The starting design was a 94-residue minibinder, modelled against the acyl-coenzyme A thioesterase THEM4 from Burkholderiaceae.

Target sequence: MAEAGIEAAMPQAAESSSGSAVPEGFVPLRQPGGYMANFGQLYLNRERRTLAVRIDESHLNNLGIPHGGMLATLADTAIGMMMSLETGREKSAVTANLSLDFLDSARLGDWVEARVEFDKLGSRLRYGSCRLVSGERCLLRATAIFAVLGPRS

Starting design: SSSSGPSSADEVEKRLRLHQRILQLMMETAEEVDKTGDPEFDKLMDRLIKIFLKLRGGEGTVEELEKELDEVMEEYEKKKKKSKKKKKKKKKHK

Predicted starting complex, target first:
């Protein structure tokens, strides 16, 4: 009985879990449904517009580094989720453009943060970007345009 | 050496150009929605998103989608002319 759109991906804080090296300000998110259900534990720092994950074996490609598609999914999800939180989401949106530059590699066990910035939050198009970082390394730079489906009153 | 025929490369290029045109008009139309709040520009956005989703889903030929986009572009330009006339009228009555 899933509806189309991103309503099922609405972020909710989960009960705090005792995991080593979870930086201050991050809270675990409840396990989302659908595509993201098996992505691994996501963490949110709403004040810093940051979504984070710790790299585990399920994220790796055959070379032992995070799969490019996994990182792309993290970037897309982070930008979309922060936009939803900022705009008081009552409308679904779809990704109209996602551009990525892969700049460096994370490794198994790394803490990866998707730090989001809003370029413009219009009523029908939302423009944002993020950097995926681990420590001082910037792994990936992404930009995205989201199209808001249908106006709502 | 090239193994792809010209028709295959031409089709990819046409689809890329169509995507770029759709996105550009979406950006312009969304700006008009934000500036004016005119529901007619919202309706144009709905049509543009439909064309975009057809392109993504492989529905219709590039030529058919280009015709749909041209129709939206013509309506966009017509509505934008009406909006300019309204702004000029308000300037004269200040």
């Amino acid at each position: 009985m899933a509806e189309a759109g991103i309503e099922a991906a609405m972020p909710q804080a989960a009960e705090s879990s005792s995991g080593s090296a979870v930086p201050e300000g991050f809270v675990p998110l409840r396990q989302p449904g659908g595509y993201m259900a098996n992505f691994g534990q996501l963490y949110l720092n709403r004040e810093r517009r940051t979504l984070a994950v710790r790299i585990d074996e399920s994220h790796l490609n055959n070379l032992g580094i995070p799969h490019g598609g996994m990182l792309a999914t993290l970037a897309d999800t982070a930008i979309g989720m922060m936009m939803s939180l900022e705009t008081g989401r009552e409308k679904s949106a779809v990704t109209a453009n996602l551009s990525l530059d892969f700049l460096d590699s994370a490794r198994l066990g790394d803490w990866v943060e998707a730090r989001v910035e809003f370029d413009k939050l219009g009523s029908r198009l939302r423009y944002g970007s993020c950097r995926l970082v681990s420590g001082e390394r910037c792994l990936l730079r992404a930009t995205a345009i989201f199209a808001v489906l249908g106006p709502r009153s | 050496s090239s193994s792809s025929g010209p028709s295959s490369a031409d089709e990819v290029e046409k689809r890329l150009r169509l995507h770029q045109r759709i996105l550009q008009l979406m950006m312009e139309t969304a700006e008009e929605v934000d500036k004016t709040g005119d529901p007619e520009f919202d309706k144009l956005m709905d049509r543009l998103i439909k064309i975009f989703l057809k392109l993504r889903g492989g529905e219709g030929t590039v030529e058919e989608l280009e015709k749909e986009l041209d129709e939206v572009m013509e309506e966009y330009e017509k509505k934008k002319k009406k909006s300019k006339k309204k702004k000029k009228k308000k300037k004269k009555h200040k």

The binder laid two helices against the target's strands and adjoining loops. From helix 1, M26, M27 and A30 gathered around target L125, while D34 hydrogen-bonded to target S123. From helix 2, D42 and D46 formed salt bridges with target R124, and M45, I49 and F52 added nonpolar contacts.

All structures and outcomes described here were computed, and none was measured. Each candidate was built from the current lead, initially the starting design, and compared with it.

## Candidate 1: V33Q and D42L

Binder V33 had rested against target R124, which D42 held through a salt bridge and a backbone hydrogen bond. Predicted engagement of the target waned sharply with these edits. No reliable pose emerged, perhaps because the arginine had lost both a neutralizing charge and a nonpolar neighbour.

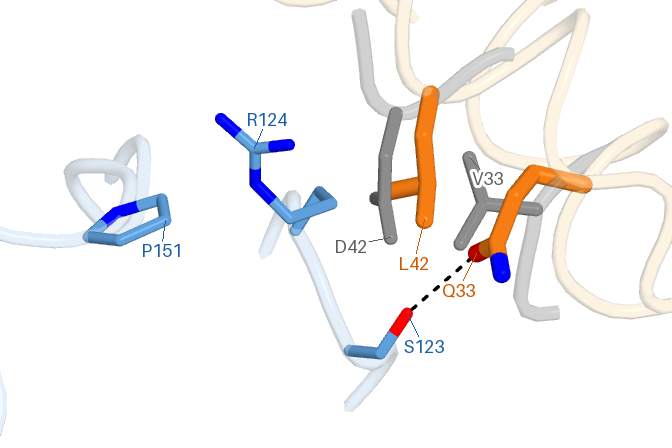
D42L and V33Q near target S123, R124 and P151, with old side chains gray, new ones orange and target residues blue. Each close-up shows one of several predicted models, with close polar atoms joined by dashes; the text goes by what most predictions agree on, which may be fewer bonds.

## Candidate 2: M27I, D42M and D46Y

Binder M27 had touched target L125 and Y127, while D42 and D46 paired with target R124. With these edits in place, the target was predicted to be engaged less well than by the current lead. The binding mode became uncertain. Stripping both carboxylates from the arginine was a plausible cause, though the branched isoleucine could have contributed.

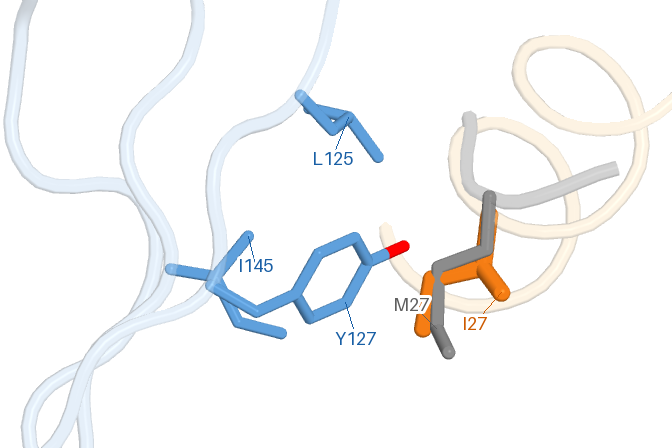
M27I beside target L125, Y127 and I145.

## Candidate 3: M45F and K88R

Binder M45 had lain against target R124 and L125; K88, in helix 3, had no lasting target contact. Binding was expected to increase, and this candidate became the current lead.

F45 kept the methionine's partners, and R88 remained unengaged. A rigid aromatic ring probably suited the leucine and the arginine's aliphatic stem, although the edits were not tested separately. The gain came despite the loss of D42's backbone hydrogen bond and I49's contact with target A147.

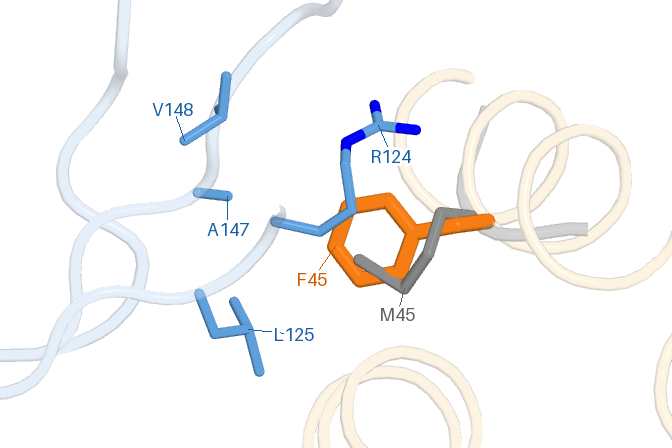
M45F among target R124, L125, A147 and V148.

## Candidate 4: S7P, G58N and E71K

Binder S7 and G58 lay in loops and E71 in helix 3, none in sustained contact with the target. Modelled in complex, the variant seemed a stronger binder, and all three edits were carried forward.

The new residues also stayed off the interface, but binder L23 now met target N97. A shift in the binder's shape or seating was possible; the contacts did not reveal which edit mattered.

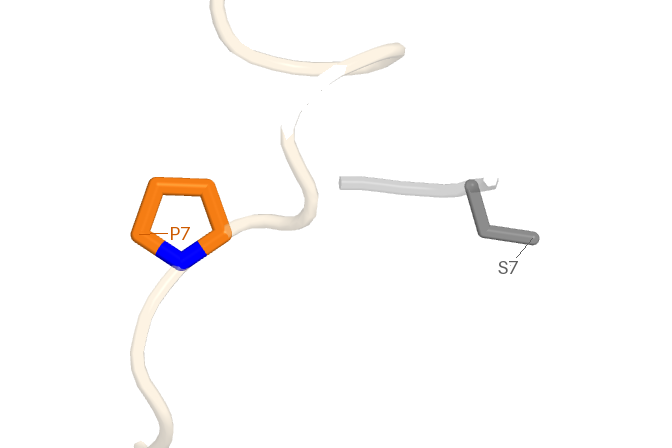
S7P, with the old binder laid onto the new pose and no target residue close enough to draw.

## Candidate 5: L23K, F45L and R56A

In the current lead, binder L23 touched target N97, F45 covered R124 and L125, and R56 hydrogen-bonded to the backbone of T95. The variant's predicted affinity decreased steeply.

K23 reached target N97 and I145, but L45 lost L125, A56 made no contact, and binder I49 traded L149 for A147. The smaller leucine may have left the nonpolar centre underfilled, with a further cost from placing lysine beside I145.

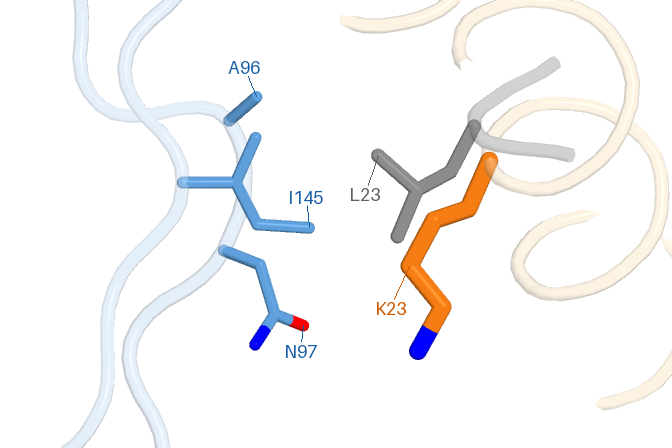
L23K near target A96, N97 and I145.

## Candidate 6: M26R and F45D

Binder M26 and F45 had both leaned on target L125, with F45 also touching R124. Computed engagement fell far below that of the current lead, and the binder could not be placed reliably. Charged groups are costly to remove from water, so two of them probably made poor partners for the leucine, even with an arginine nearby.

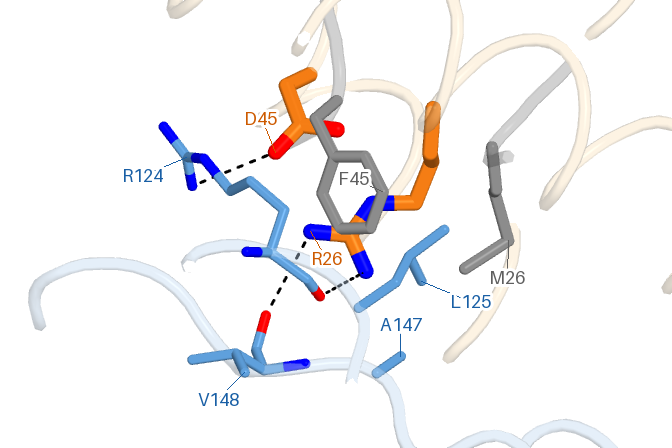
M26R and F45D near target R124, L125, A147 and V148.

## Candidate 7: K50D and R56Q

Both edits fell in helix 2, where K50 had no regular target partner and R56 bonded to the backbone of target T95. With them in place, the target was predicted to be engaged better, and the candidate became the current lead.

Neither D50 nor Q56 held on to the target, but binder F45 extended its contacts to target A147. The bond to T95 thus appeared dispensable. Reduced positive charge on the helix may have eased its approach to R124, though neither edit could be credited alone.

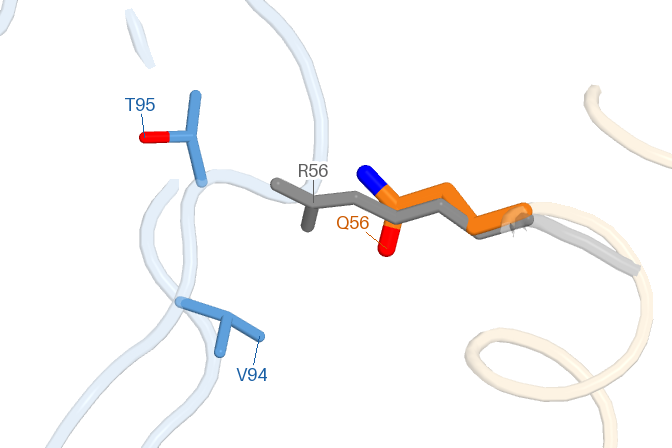
R56Q near target V94 and T95.

## Candidate 8: S3V, M27Q and E28Q

Of these binder residues, only M27 had engaged the target, at L125 and Y127. Binding was expected to stay about level, and the edits were not kept. Q27 still touched L125 and now hydrogen-bonded to Y127, while V3 and Q28 stayed clear. The polar bond perhaps compensated for the lost packing against the tyrosine.

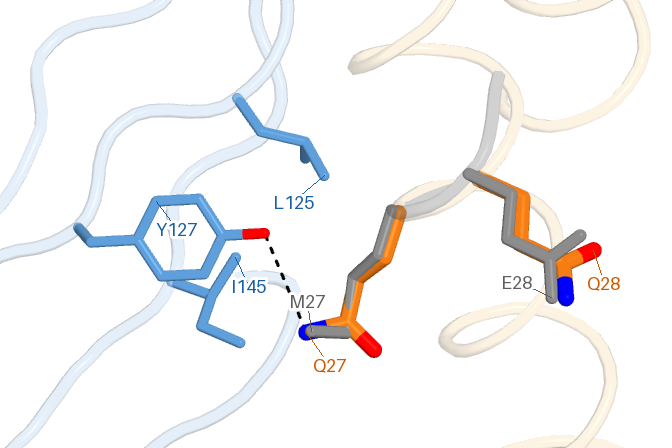
M27Q and E28Q near target L125, Y127 and I145.

## Candidate 9: A30K, D46K and I49F

Binder A30 had sat against target L125, D46 had paired with R124, and I49 had touched L149. In the modelled complex, the variant seemed a much weaker binder. Its pose was unresolved. Charge reversal beside R124 was a likely liability, and the larger residues at 30 and 49 may have crowded the interface.

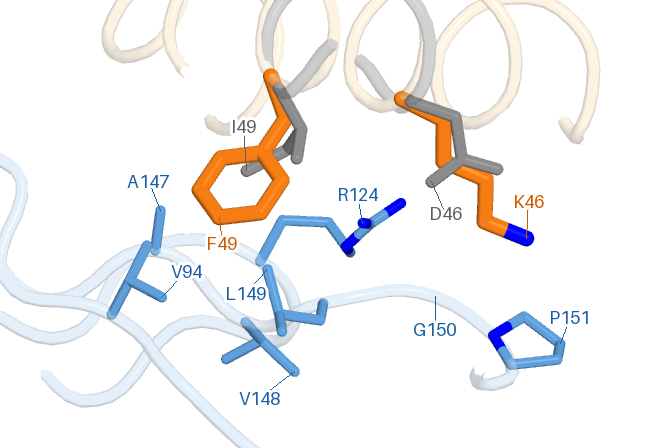
I49F and D46K, laid onto the earlier design's pose, near target V94, R124 and A147 through P151.

## Candidate 10: I49N and F52V

In helix 2, I49 had contacted target L149 and F52 had covered target A96. Predicted affinity dropped markedly.

N49 kept L149 and added a hydrogen bond to the backbone of G150, but V52 left A96 and only grazed L149. Binder L23 shifted from I145 to A96, and D42 lost its backbone hydrogen bond, which had reappeared in the current lead. The new polar bond apparently could not repay the lost nonpolar bulk.

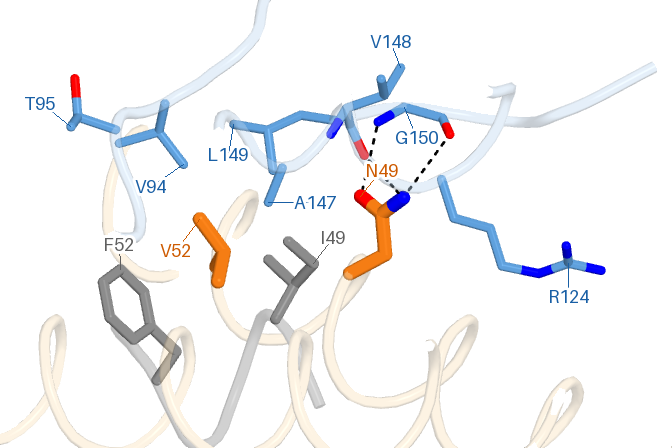
I49N and F52V near target V94, T95, R124 and A147 through G150.

## Candidate 11: D42S and F45R

Binder D42 had paired with target R124, while F45 spanned R124, L125 and A147. Engagement was predicted to wane severely, and no dependable arrangement was found. The edits removed a negative charge and added a positive one beside the target's arginine, probably creating repulsion while sacrificing the aromatic packing.

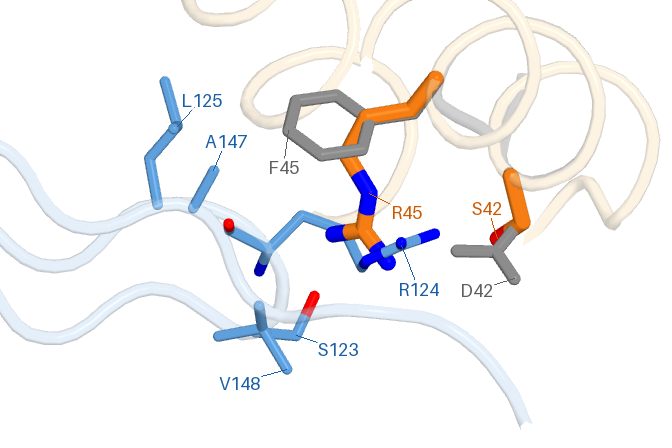
F45R and D42S, laid onto the earlier design's pose, near target S123, R124, L125, A147 and V148.

## Candidate 12: L23S, M26W and Q56D

Binder L23 had touched target N97 and I145, M26 only brushed L125, and Q56 had no partner. With these edits, the target was predicted to be engaged far less well.

W26 reached A96, L125 and A147, but S23 and D56 made no lasting contact, and binder M27 lost Y127. The tryptophan may have displaced its neighbours, while serine was probably too short to stand in for leucine.

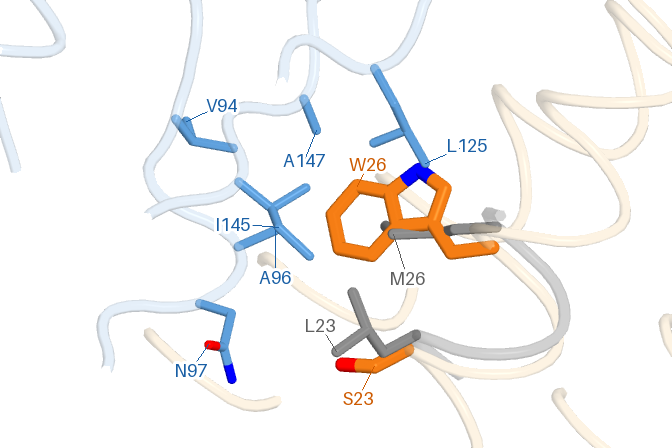
M26W and L23S near target V94, A96, N97, L125, I145 and A147.

## Candidate 13: H19Q, D46N and F52K

Binder H19 had hydrogen-bonded to the backbone of target A96, F52 had rested on that residue, and D46 had formed a salt bridge with R124. Binding was expected to decrease.

Q19 disengaged, N46 offered R124 only a neutral hydrogen bond, and binder L23 lost I145. K52 still touched A96 and bonded to the backbone of T95, which apparently did not offset the losses.

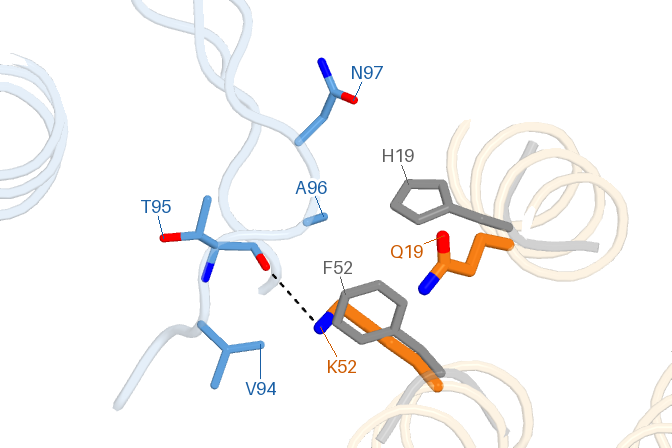
F52K and H19Q beside target V94, T95, A96 and N97.

## Candidate 14: F45L and D46Y

Binder F45 had contacted target R124, L125 and A147, next to the salt bridge from D46 to R124. The modelled variant appeared to bind much more weakly.

L45 retained only R124. Y46 hydrogen-bonded to that arginine and lay against it and G150. Binder M26 gained contact with L125, but I49 lost L149 and D42 its backbone bond. As in candidate 5, leucine seemed too small for position 45, and here a charge pair was missing too.

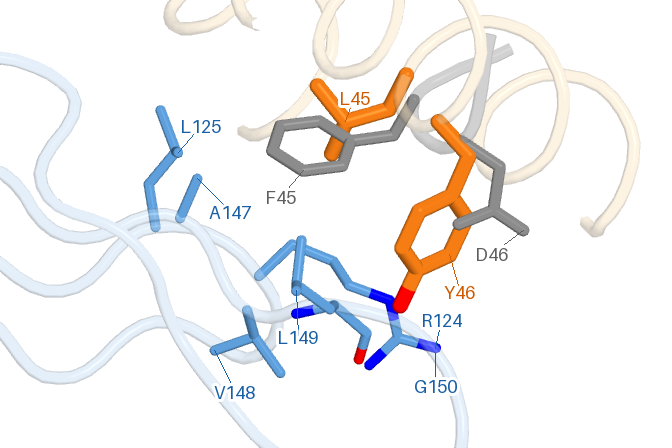
D46Y and F45L near target R124, L125 and A147 through G150.

## Candidate 15: M27Q and K78V

Binder M27 had met target L125 and Y127, whereas K78 in helix 3 was off the interface. Predicted affinity was roughly maintained, and the current lead stood. V78 made no contact, and Q27 again touched L125 and hydrogen-bonded to Y127. This repeat suggested that position 27 accepted a long side chain with either a polar or a nonpolar tip.

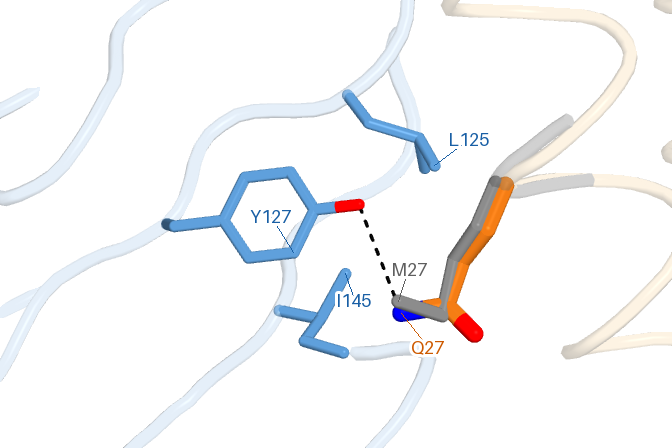
M27Q beside target L125, Y127 and I145.

## Candidate 16: A30L, D42V and D46Y

Binder A30 had touched target L125, and both aspartates had bridged to target R124. Computed engagement waned greatly, leaving no trustworthy pose. As in candidate 2, the arginine had lost its acidic partners, and leucine may also have been too large for the alanine's space.

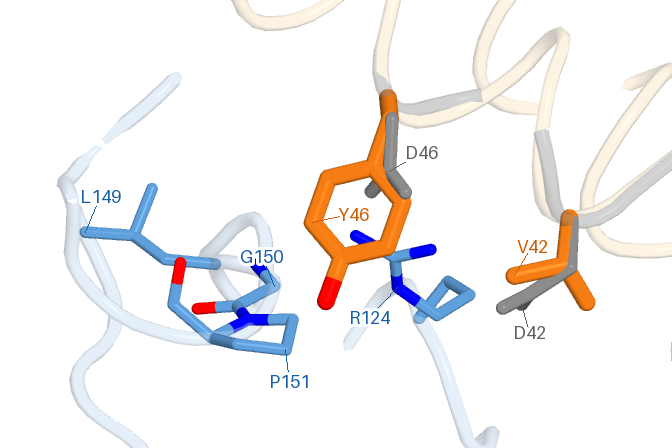
D46Y and D42V, laid onto the earlier design's pose, near target R124, L149, G150 and P151.

## Candidate 17: S2N and D42N

Binder S2 lay in a loop without target contacts, while D42 held target R124 by a salt bridge and a backbone bond. With these edits, the target was predicted to be engaged about as well as by the current lead, which was retained.

N2 stayed free, and N42 hydrogen-bonded to R124. The charge at 42 therefore seemed expendable when a similarly shaped polar residue replaced it and D46 remained.

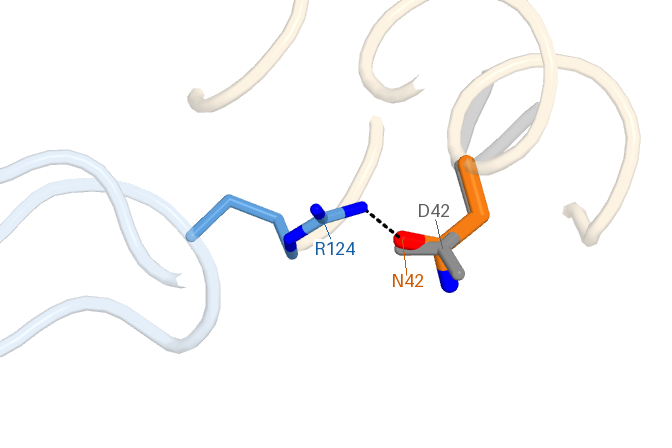
D42N beside target R124.

## Candidate 18: L23I, V33F and D42Q

Binder L23 had contacted target N97 and I145, while V33 and D42 flanked R124. Binding was expected to decrease substantially.

I23 touched A96 instead, F33 only skimmed S123 and R124, Q42 scarcely reached R124, and binder F45 lost A147. The larger residues at 33 and 42 may have pushed the target's loop away, though altered branching at 23 could also have mattered.

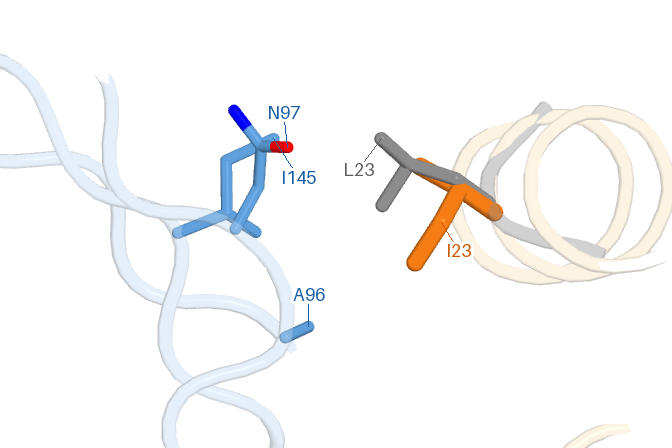
L23I near target A96, N97 and I145.

## The final design

Candidate 7 was the best overall, carrying S7P, M45F, K50D, R56Q, G58N, E71K and K88R. It was predicted to bind far better than the starting design, with a confidently modelled interface. Among the edited residues, only F45 touched the target steadily.

Final design: SSSSGPPSADEVEKRLRLHQRILQLMMETAEEVDKTGDPEFDKLFDRLIDIFLKLQGNEGTVEELEKELDKVMEEYEKKKKKSKKKKRKKKKHK

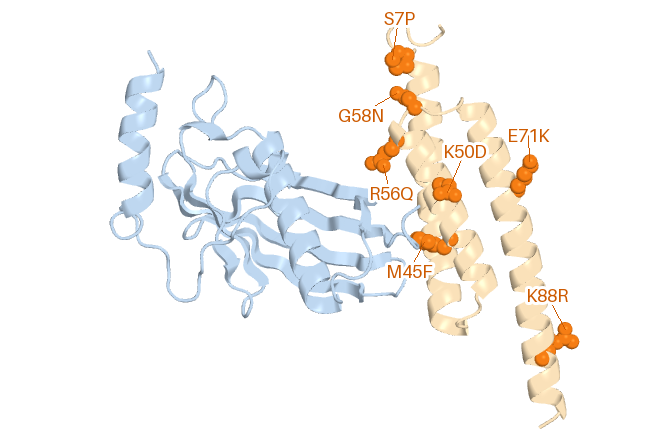
The final complex, with the target pale blue, the binder pale orange and side chains that differ from the start as orange spheres.

## What the target wanted

The predictions favored a nonpolar centre with well-placed polar partners around it. Binder position 45 did best with phenylalanine against target R124, L125 and A147. L23 against N97 and I145, a small A30 against L125, I49 against L149 and F52 against A96 extended that surface. Position 27 took methionine or glutamine beside Y127.

Around target R124, the predictions favored aspartate at binder position 46, aspartate or asparagine at 42, and a compact valine at 33. Binder D34 and H19 supplied hydrogen bonds to target S123 and the backbone of A96, although D34 was never varied.

Most edits came in groups, so individual blame remained uncertain. The patterns to avoid were positive charge beside R124, loss of both its acidic partners, charged residues against L125, smaller side chains at 45 or 52, and extra bulk at 26, 30 or 33. New hydrogen bonds did not rescue candidates that gave up the central packing.